# Fitting a minibinder to an alanine-rich face of a Pseudoalteromonas acetyltransferase

How do you grip a surface with so few large side chains to hold? This site on a Pseudoalteromonas acetyltransferase is largely a helical patch rich in alanine, bordered by charged residues and a region of strands and loops. A binder has to cover the small nonpolar groups while accommodating their polar neighbours.

Target sequence: MHVRPAKQKDLDTLSQICMASFDGALANTLPAAGRNTFKAIAAPAAIAARLAEDNQILVAEIAGQPVGMLELKAGRHIAMLFVTPAQQHQGVGKALINAAFELATEQSVTVSASLPSVGAYQKYGFELAGEVAESGGLIYQPMEASLP

Starting binder, 93 residues: MVEEVEEAVLRVLRKIRTSDDDDEVDEAAEELKRKALRLMEENGRSFRDRFYRIASRLYDMMMDEGNPRILRRMEKFFAMILAILEEEERRNQ

Predicted starting complex, target first:
């Protein structure tokens, strides 16, 4: 398994990873508006725009095939973390998180975790950091990890 | 024109933050919607990509907005942008 920076050629594949993971794990847990919001955020053009900003997007590959992605905003906030359904529970998420921690520029890293993912983030060292909130039909639990 | 849509988006955002009158915000948003629907028929993929970028930026602004009045206005605008994208998708099945 290999973790690398995203490139322009990855955009369609990253969007597909995000949508497949969202549809498989999250869509049925959210208001219908949440899928429309997520589709807009995960669109290739939206990812491209964020890649051009102060964001680092990581790709996890297995045998040259992208299977996961993580977006680190401004060196301090995990904006996205998704792994294809077929490769979940194979350590891809942890590898992406560890790479993000190495890139972080602050004493802590935050995430707006989907409710089903809270347990996974706790295993990665995150703690609850505020109240559950909703925006655009996406429900999330703020969490934070202090770095050594 | 593409520039016409960008200017209309900026006008809506400015009124969201500065106007005392929700009707002014609504009027600016309706003007943008009319322009967007006209241009949608002429510009296909380029139009779609532009509005996805707009939606993504607006969502980021909403996540960071602490003023409830401004946030409510942004959420209404965001919903309209998503409706435009849904209509474009419907027409280009």
């Amino acid at each position: 398994m290999h973790v690398r920076p995203a490139k322009q050629k990855d955009l369609d594949t990253l969007s597909q990873i995000c949508m497949a993971s969202f549809d498989g794990a999250l869509a049925n847990t959210l208001p219908a508006a949440g899928r429309n919001t997520f589709k807009a955020i995960a669109a290739p053009a939206a990812i491209a725009a964020r890649l051009a900003e102060d964001n680092q997007i990581l790709v996890a590959e297995i045998a040259g095939q992208p299977v996961g992605m993580l977006e680190l905003k401004a060196g301090r906030h995990i904006a996205m973390l998704f792994v294809t359904p077929a490769q979940q529970h194979q350590g891809v998420g942890k590898a992406l998180i560890n790479a993000a921690f190495e890139l972080a520029t602050e004493q802590s890293v935050t995430v707006s975790a989907s409710l089903p993912s809270v347990g996974a983030y706790q295993k990665y060292g995150f703690e609850l950091a505020g109240e559950v909130a909703e925006s655009g039909g996406l429900i999330y639990q703020p969490m934070e990890a202090s770095l050594p | 024109m593409v520039e016409e849509v960008e200017e209309a988006v900026l006008r809506v955002l400015r009124k969201i933050r500065t106007s005392d009158d929700d009707d002014e915000v609504d009027e600016a948003a309706e003007e943008l919607k009319r322009k967007a629907l006209r241009l949608m028929e002429e510009n296909g993929r380029s139009f779609r990509d532009r509005f996805y970028r707009i939606a993504s930026r607006l969502y980021d602004m909403m996540m960071d907005e602490g003023n409830p009045r401004i946030l409510r206005r942004m959420e209404k605008f965001f919903a309209m942008i998503l409706a435009i994208l849904e209509e474009e998708e419907r027409r280009n099945q």

All structures and binding effects here come from computation, and none is an experimental result. The binder presents helices 3 and 4 to the target. Each design is built on, and compared with, the best so far, called the current lead.

## The alanine patch and the region around Gly136

R53F with F78Q is predicted to weaken binding sharply. In the starting binder, Arg53 lies against target Ala45 and Ala49, and Phe78 against target Thr37. The mutant cannot be placed reliably. Replacing a flexible chain with a ring, or a ring with a polar amide, could each spoil the fit.

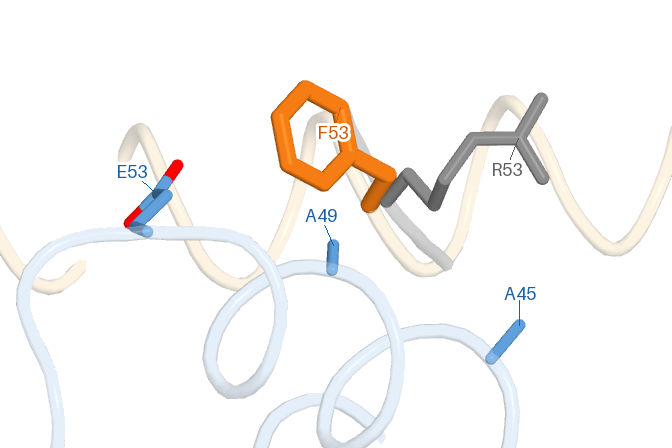
R53F near target Ala45, Ala49 and Glu53, with the old side chain gray, the new one orange and target residues blue. Throughout, dashed lines are the polar contacts of just the one model drawn; the discussion ignores those that don't recur across predictions.

With M1G and M62L, computed binding goes up, and this design becomes the current lead. Binder position 1 makes no lasting target contact before or after. Met62, on helix 3, grazes target Ser135 and Gly136, while leucine grazes only Ser135. These contacts do not explain the gain.

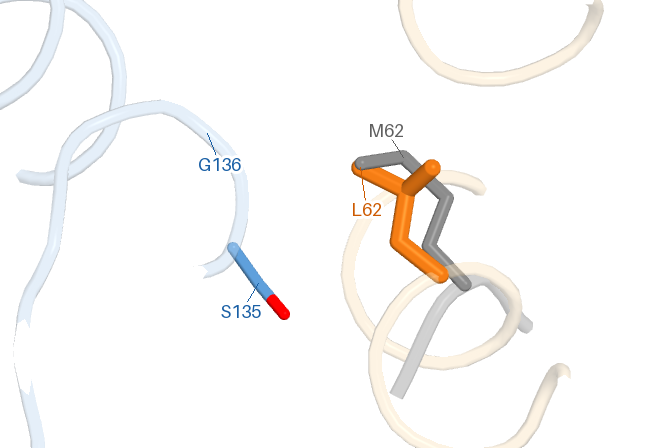
M62L beside target Ser135 and Gly136.

Adding L58V and F78L is expected to help, so both are carried forward into a new current lead. Neither leucine nor valine at binder position 58 engages the target. On helix 4, Phe78 rests on target Thr37, whereas Leu78 only brushes Thr37 and Gly136. A smaller hydrophobe may let the helices settle better, but either mutation could be responsible.

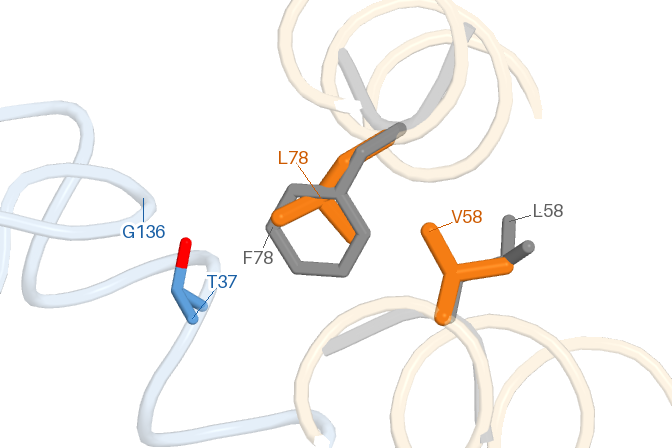
F78L and L58V, with target Thr37 and Gly136.

The modelled interface deteriorates with Y59F and E75D. The binder's Phe59 covers the same target residues as Tyr59: Thr37, Ile41, Ser135 and Leu138. Its Asp75, like Glu75, hydrogen-bonds to the backbone of target Gly136. The unchanged partners leave the loss unexplained, though the missing hydroxyl or shorter acid might matter.

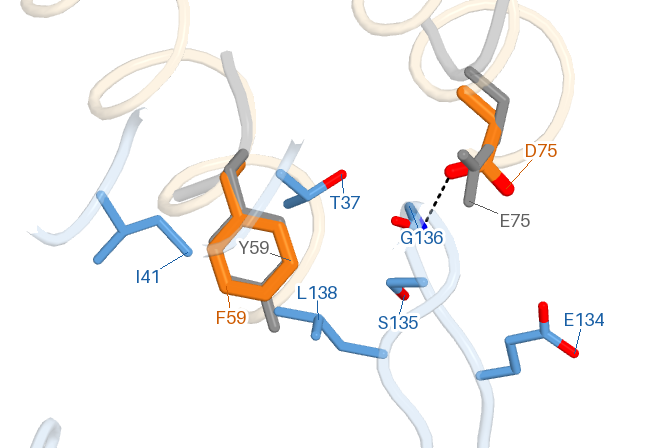
Y59F and E75D among target Thr37, Ile41, Glu134, Ser135, Gly136 and Leu138.

D49V plus Y52E is expected to hurt badly. In the current lead, Asp49 sits against target Ala45 and Tyr52 covers target Ala40 and Ala43. No dependable binding mode emerges for the mutant. Glutamate is probably a poor substitute for a ring lying over methyl groups, although valine may contribute too.

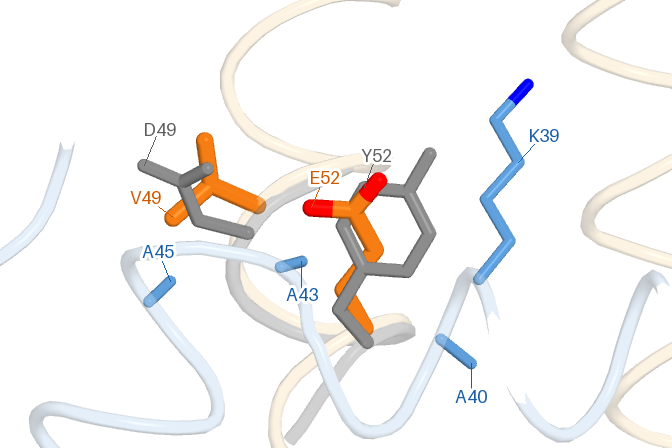
Y52E and D49V near target Lys39, Ala40, Ala43 and Ala45.

## The binder's periphery

N43D and R91L leave computed binding about level, and the current lead stays. These binder positions, on helices 2 and 4, have no persistent target contact in either form, which may be why the charge changes matter so little.

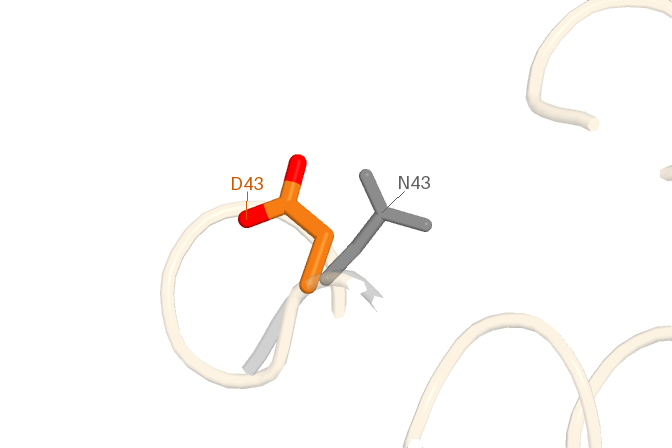
N43D, with no target residue near enough to draw.

## The central face and its polar borders

Computed binding drops steeply with D60M and E75N. The binder's Asp60 only skims target Arg50 and Lys73, while methionine settles against target Arg50 and Ala79. However, Asn75 loses the hydrogen bond to target Gly136, merely grazing it and Ser135, and binder Leu82 loses contact with target Asn36. The added packing apparently cannot offset these losses.

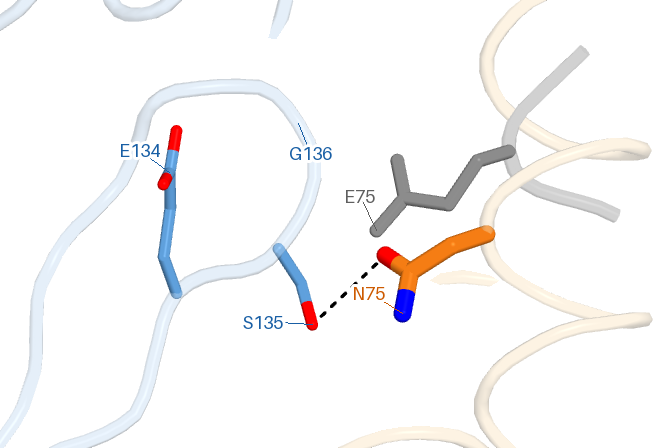
E75N beside target Glu134, Ser135 and Gly136.

Y52R with Y59E is predicted to weaken binding severely, and the mutant's placement is uncertain. Binder Tyr52 no longer covers target Ala40 and Ala43, nor Tyr59 the patch around target Ile41 and Leu138. Charged groups would probably pay heavily to shed water against these nonpolar surfaces.

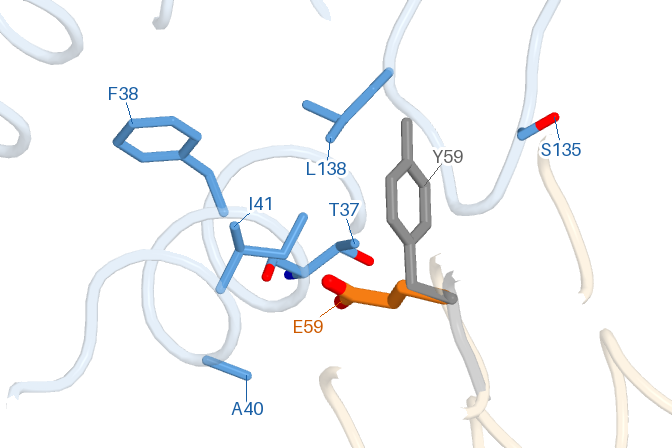
Y59E laid onto the earlier design's pose, near target Thr37, Phe38, Ala40, Ile41, Ser135 and Leu138.

The uncharged pair Y52W and Y59Q also sends computed binding far down, with no trustworthy pose. Tryptophan keeps a ring at the binder position facing target Ala40 and Ala43, but may be too bulky. Glutamine offers target Ile41 and Leu138 much less nonpolar surface than tyrosine does. The two effects cannot be separated.

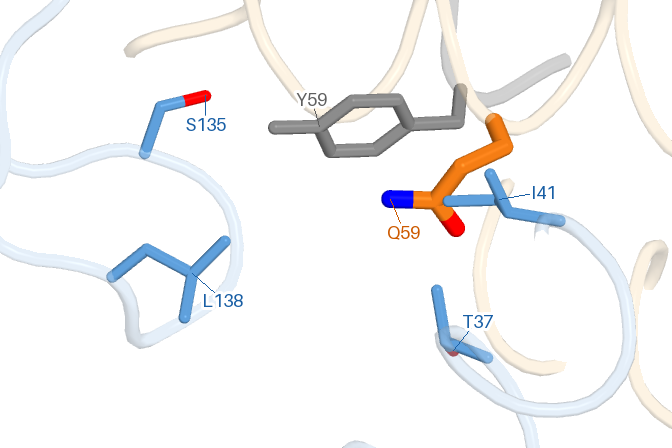
Y59Q near target Thr37, Ile41, Ser135 and Leu138.

With M63T and E86N, the modelled interface deteriorates greatly. The binder's Met63 packs against target Tyr140, a contact the shorter threonine does not keep. Its Glu86 hydrogen-bonds to target Asn36, but the pose shifts, and Asn86 instead meets target Glu131 and Val132, bonding to the latter's backbone. Those contacts seem to reflect a displaced binder more than a better grip.

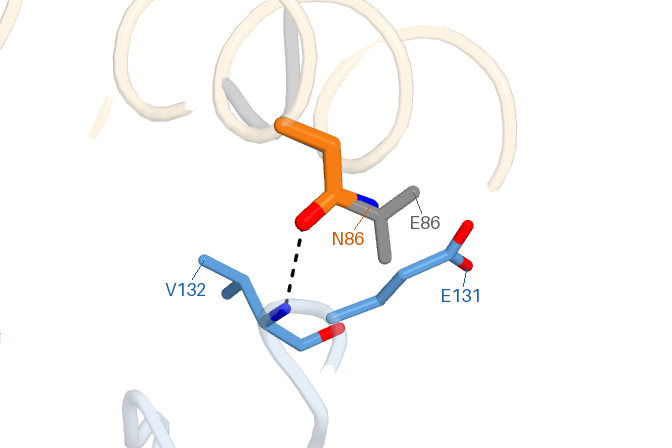
E86N near target Glu131 and Val132, with the old binder laid onto the new pose.

E86I and E89K together are expected to hurt considerably. In the current lead, Glu86 bonds to target Asn36 and Glu89 forms a salt bridge with target Lys39. The mutant finds no convincing position, plausibly because the isoleucine side chain cannot hydrogen-bond and lysine would face a like charge.

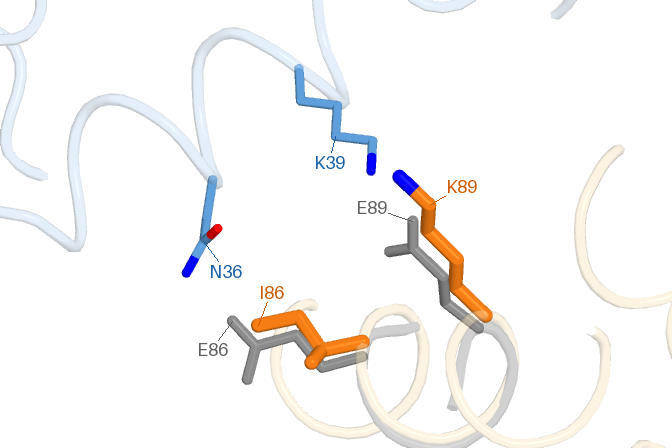
E89K and E86I laid onto the earlier design's pose, beside target Asn36 and Lys39.

## Helix 3 along the target's helices

Y52I combined with D60R is predicted to weaken binding drastically, leaving the docking unresolved. Isoleucine is nonpolar but may not span target Ala40 and Ala43 as the binder's tyrosine does. Arginine also brings positive charge to where binder Asp60 lightly touches target Arg50 and Lys73.

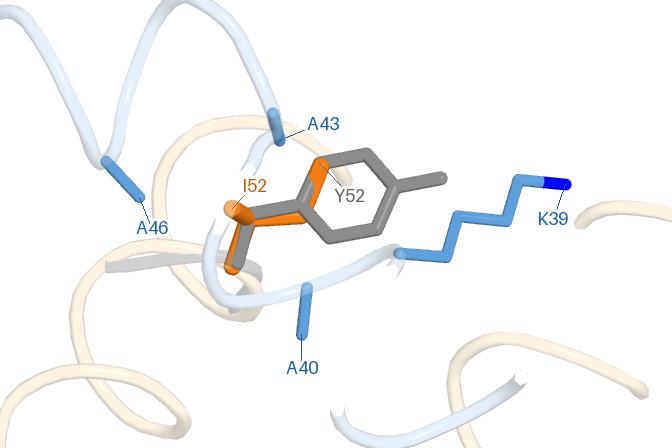
Y52I laid onto the earlier design's pose, near target Lys39, Ala40, Ala43 and Ala46.

Computed binding falls a long way with S56A and E86H. Binder Ser56 hydrogen-bonds to target Arg50, whereas alanine makes only glancing contact with target Ala40, Ile41, Ala46 and Arg50. Binder His86 has no stable partner, giving up glutamate's bond to target Asn36. Losing both polar links is a likely cause.

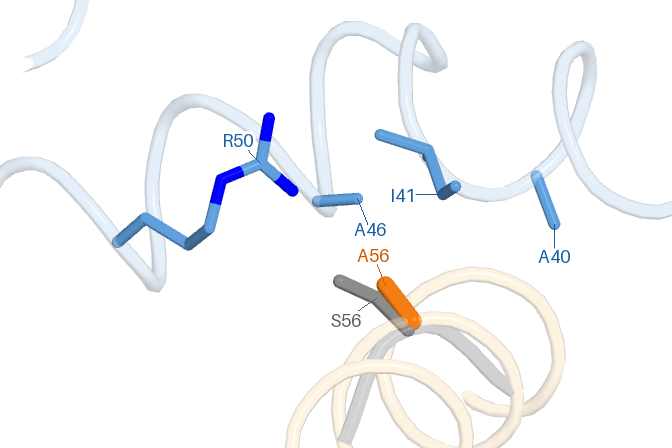
S56A among target Ala40, Ile41, Ala46 and Arg50.

S56E with D60N is also expected to hurt a great deal, and yields no credible complex. Glutamate could in principle pair with target Arg50, but may not fit the space that the binder's serine occupies. Asparagine meanwhile removes binder Asp60's charge from beside target Arg50 and Lys73.

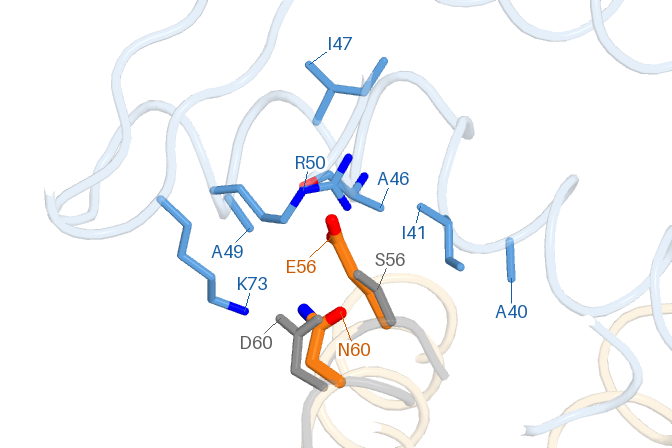
S56E and D60N laid onto the earlier design's pose, near target Ala40, Ile41, Ala46, Ile47, Ala49, Arg50 and Lys73.

## The flanks of the contact surface

D49L and L82E cause a large fall in computed binding, and no clear pose remains. In the current lead, Asp49 contacts target Ala45 and Leu82 rests on target Asn36 and Thr37. Leucine looks chemically reasonable beside alanine, while glutamate at 82 may partly bury a charge, but neither is tested alone.

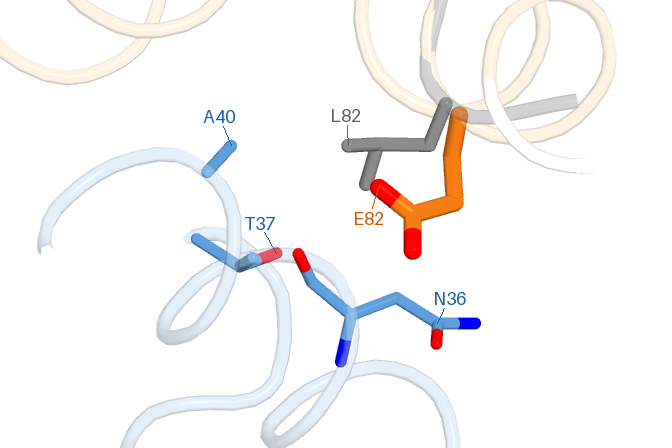
L82E laid onto the earlier design's pose, near target Asn36, Thr37 and Ala40.

The modelled interface deteriorates sharply with Y52K and E75R, to the point that its geometry is unreliable. Lysine removes the binder's ring from target Ala40 and Ala43 and adds positive charge near target Lys39. Arginine cannot accept a backbone hydrogen bond from target Gly136, as binder Glu75 presumably does.

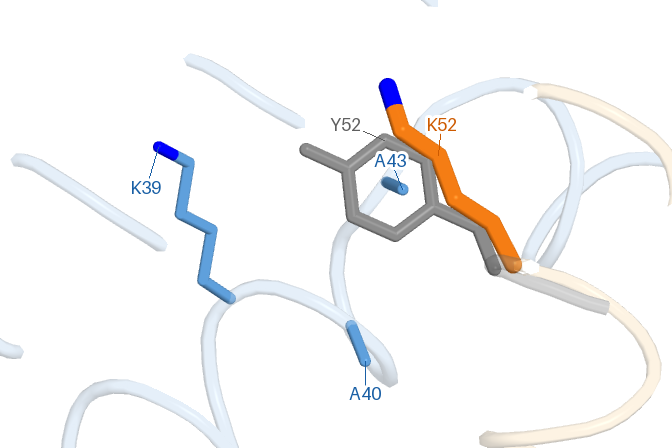
Y52K laid onto the earlier design's pose, near target Lys39, Ala40 and Ala43.

D49V paired with R57Y is predicted to weaken binding greatly, again without a settled pose. Binder Asp49 gives way to a β-branched residue, less suited to a helix, at the Ala45 contact on the target. Binder Arg57 only brushes target Glu53, though tyrosine would remove any electrostatic attraction between them. Such light contacts do not readily explain so large a loss.

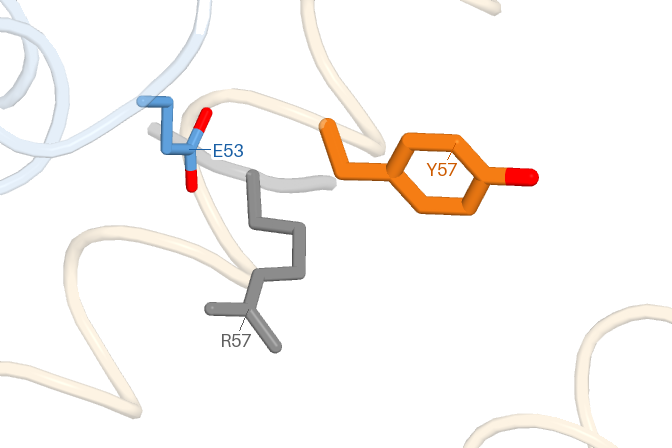
R57Y beside target Glu53.

## The interface as a whole

The best design carries M1G, L58V, M62L and F78L. It has a confidently modelled interface and is predicted to bind more strongly than the starting binder.

Final sequence: GVEEVEEAVLRVLRKIRTSDDDDEVDEAAEELKRKALRLMEENGRSFRDRFYRIASRVYDMLMDEGNPRILRRMEKFLAMILAILEEEERRNQ

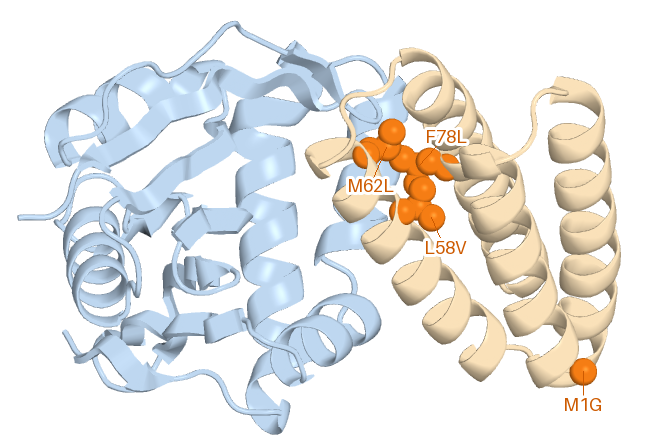
The final complex, with the target pale blue, the binder pale orange and side chains that differ from the start as orange spheres.

Because mutations come in pairs, preferences at single positions are inferences. The predictions favor nonpolar cover from binder helix 3: Tyr52 over target Ala40 and Ala43, Tyr59 against target Thr37, Ile41, Ser135 and Leu138, and Met63 on target Tyr140. The binder's Asp49 and Arg53 line the target's alanines, and its Leu82 covers target Asn36 and Thr37.

They also favor keeping the binder's polar links: a small Ser56 to target Arg50, and Glu75, Glu86 and Glu89 to the target's Gly136 backbone, Asn36 and Lys39, respectively. Avoid charging or resizing the two tyrosines, removing those polar groups, or putting positive charge opposite the target's basic residues. The predicted gains come with modest hydrophobic changes at the margins of the interface, made while its main contacting side chains stay in place.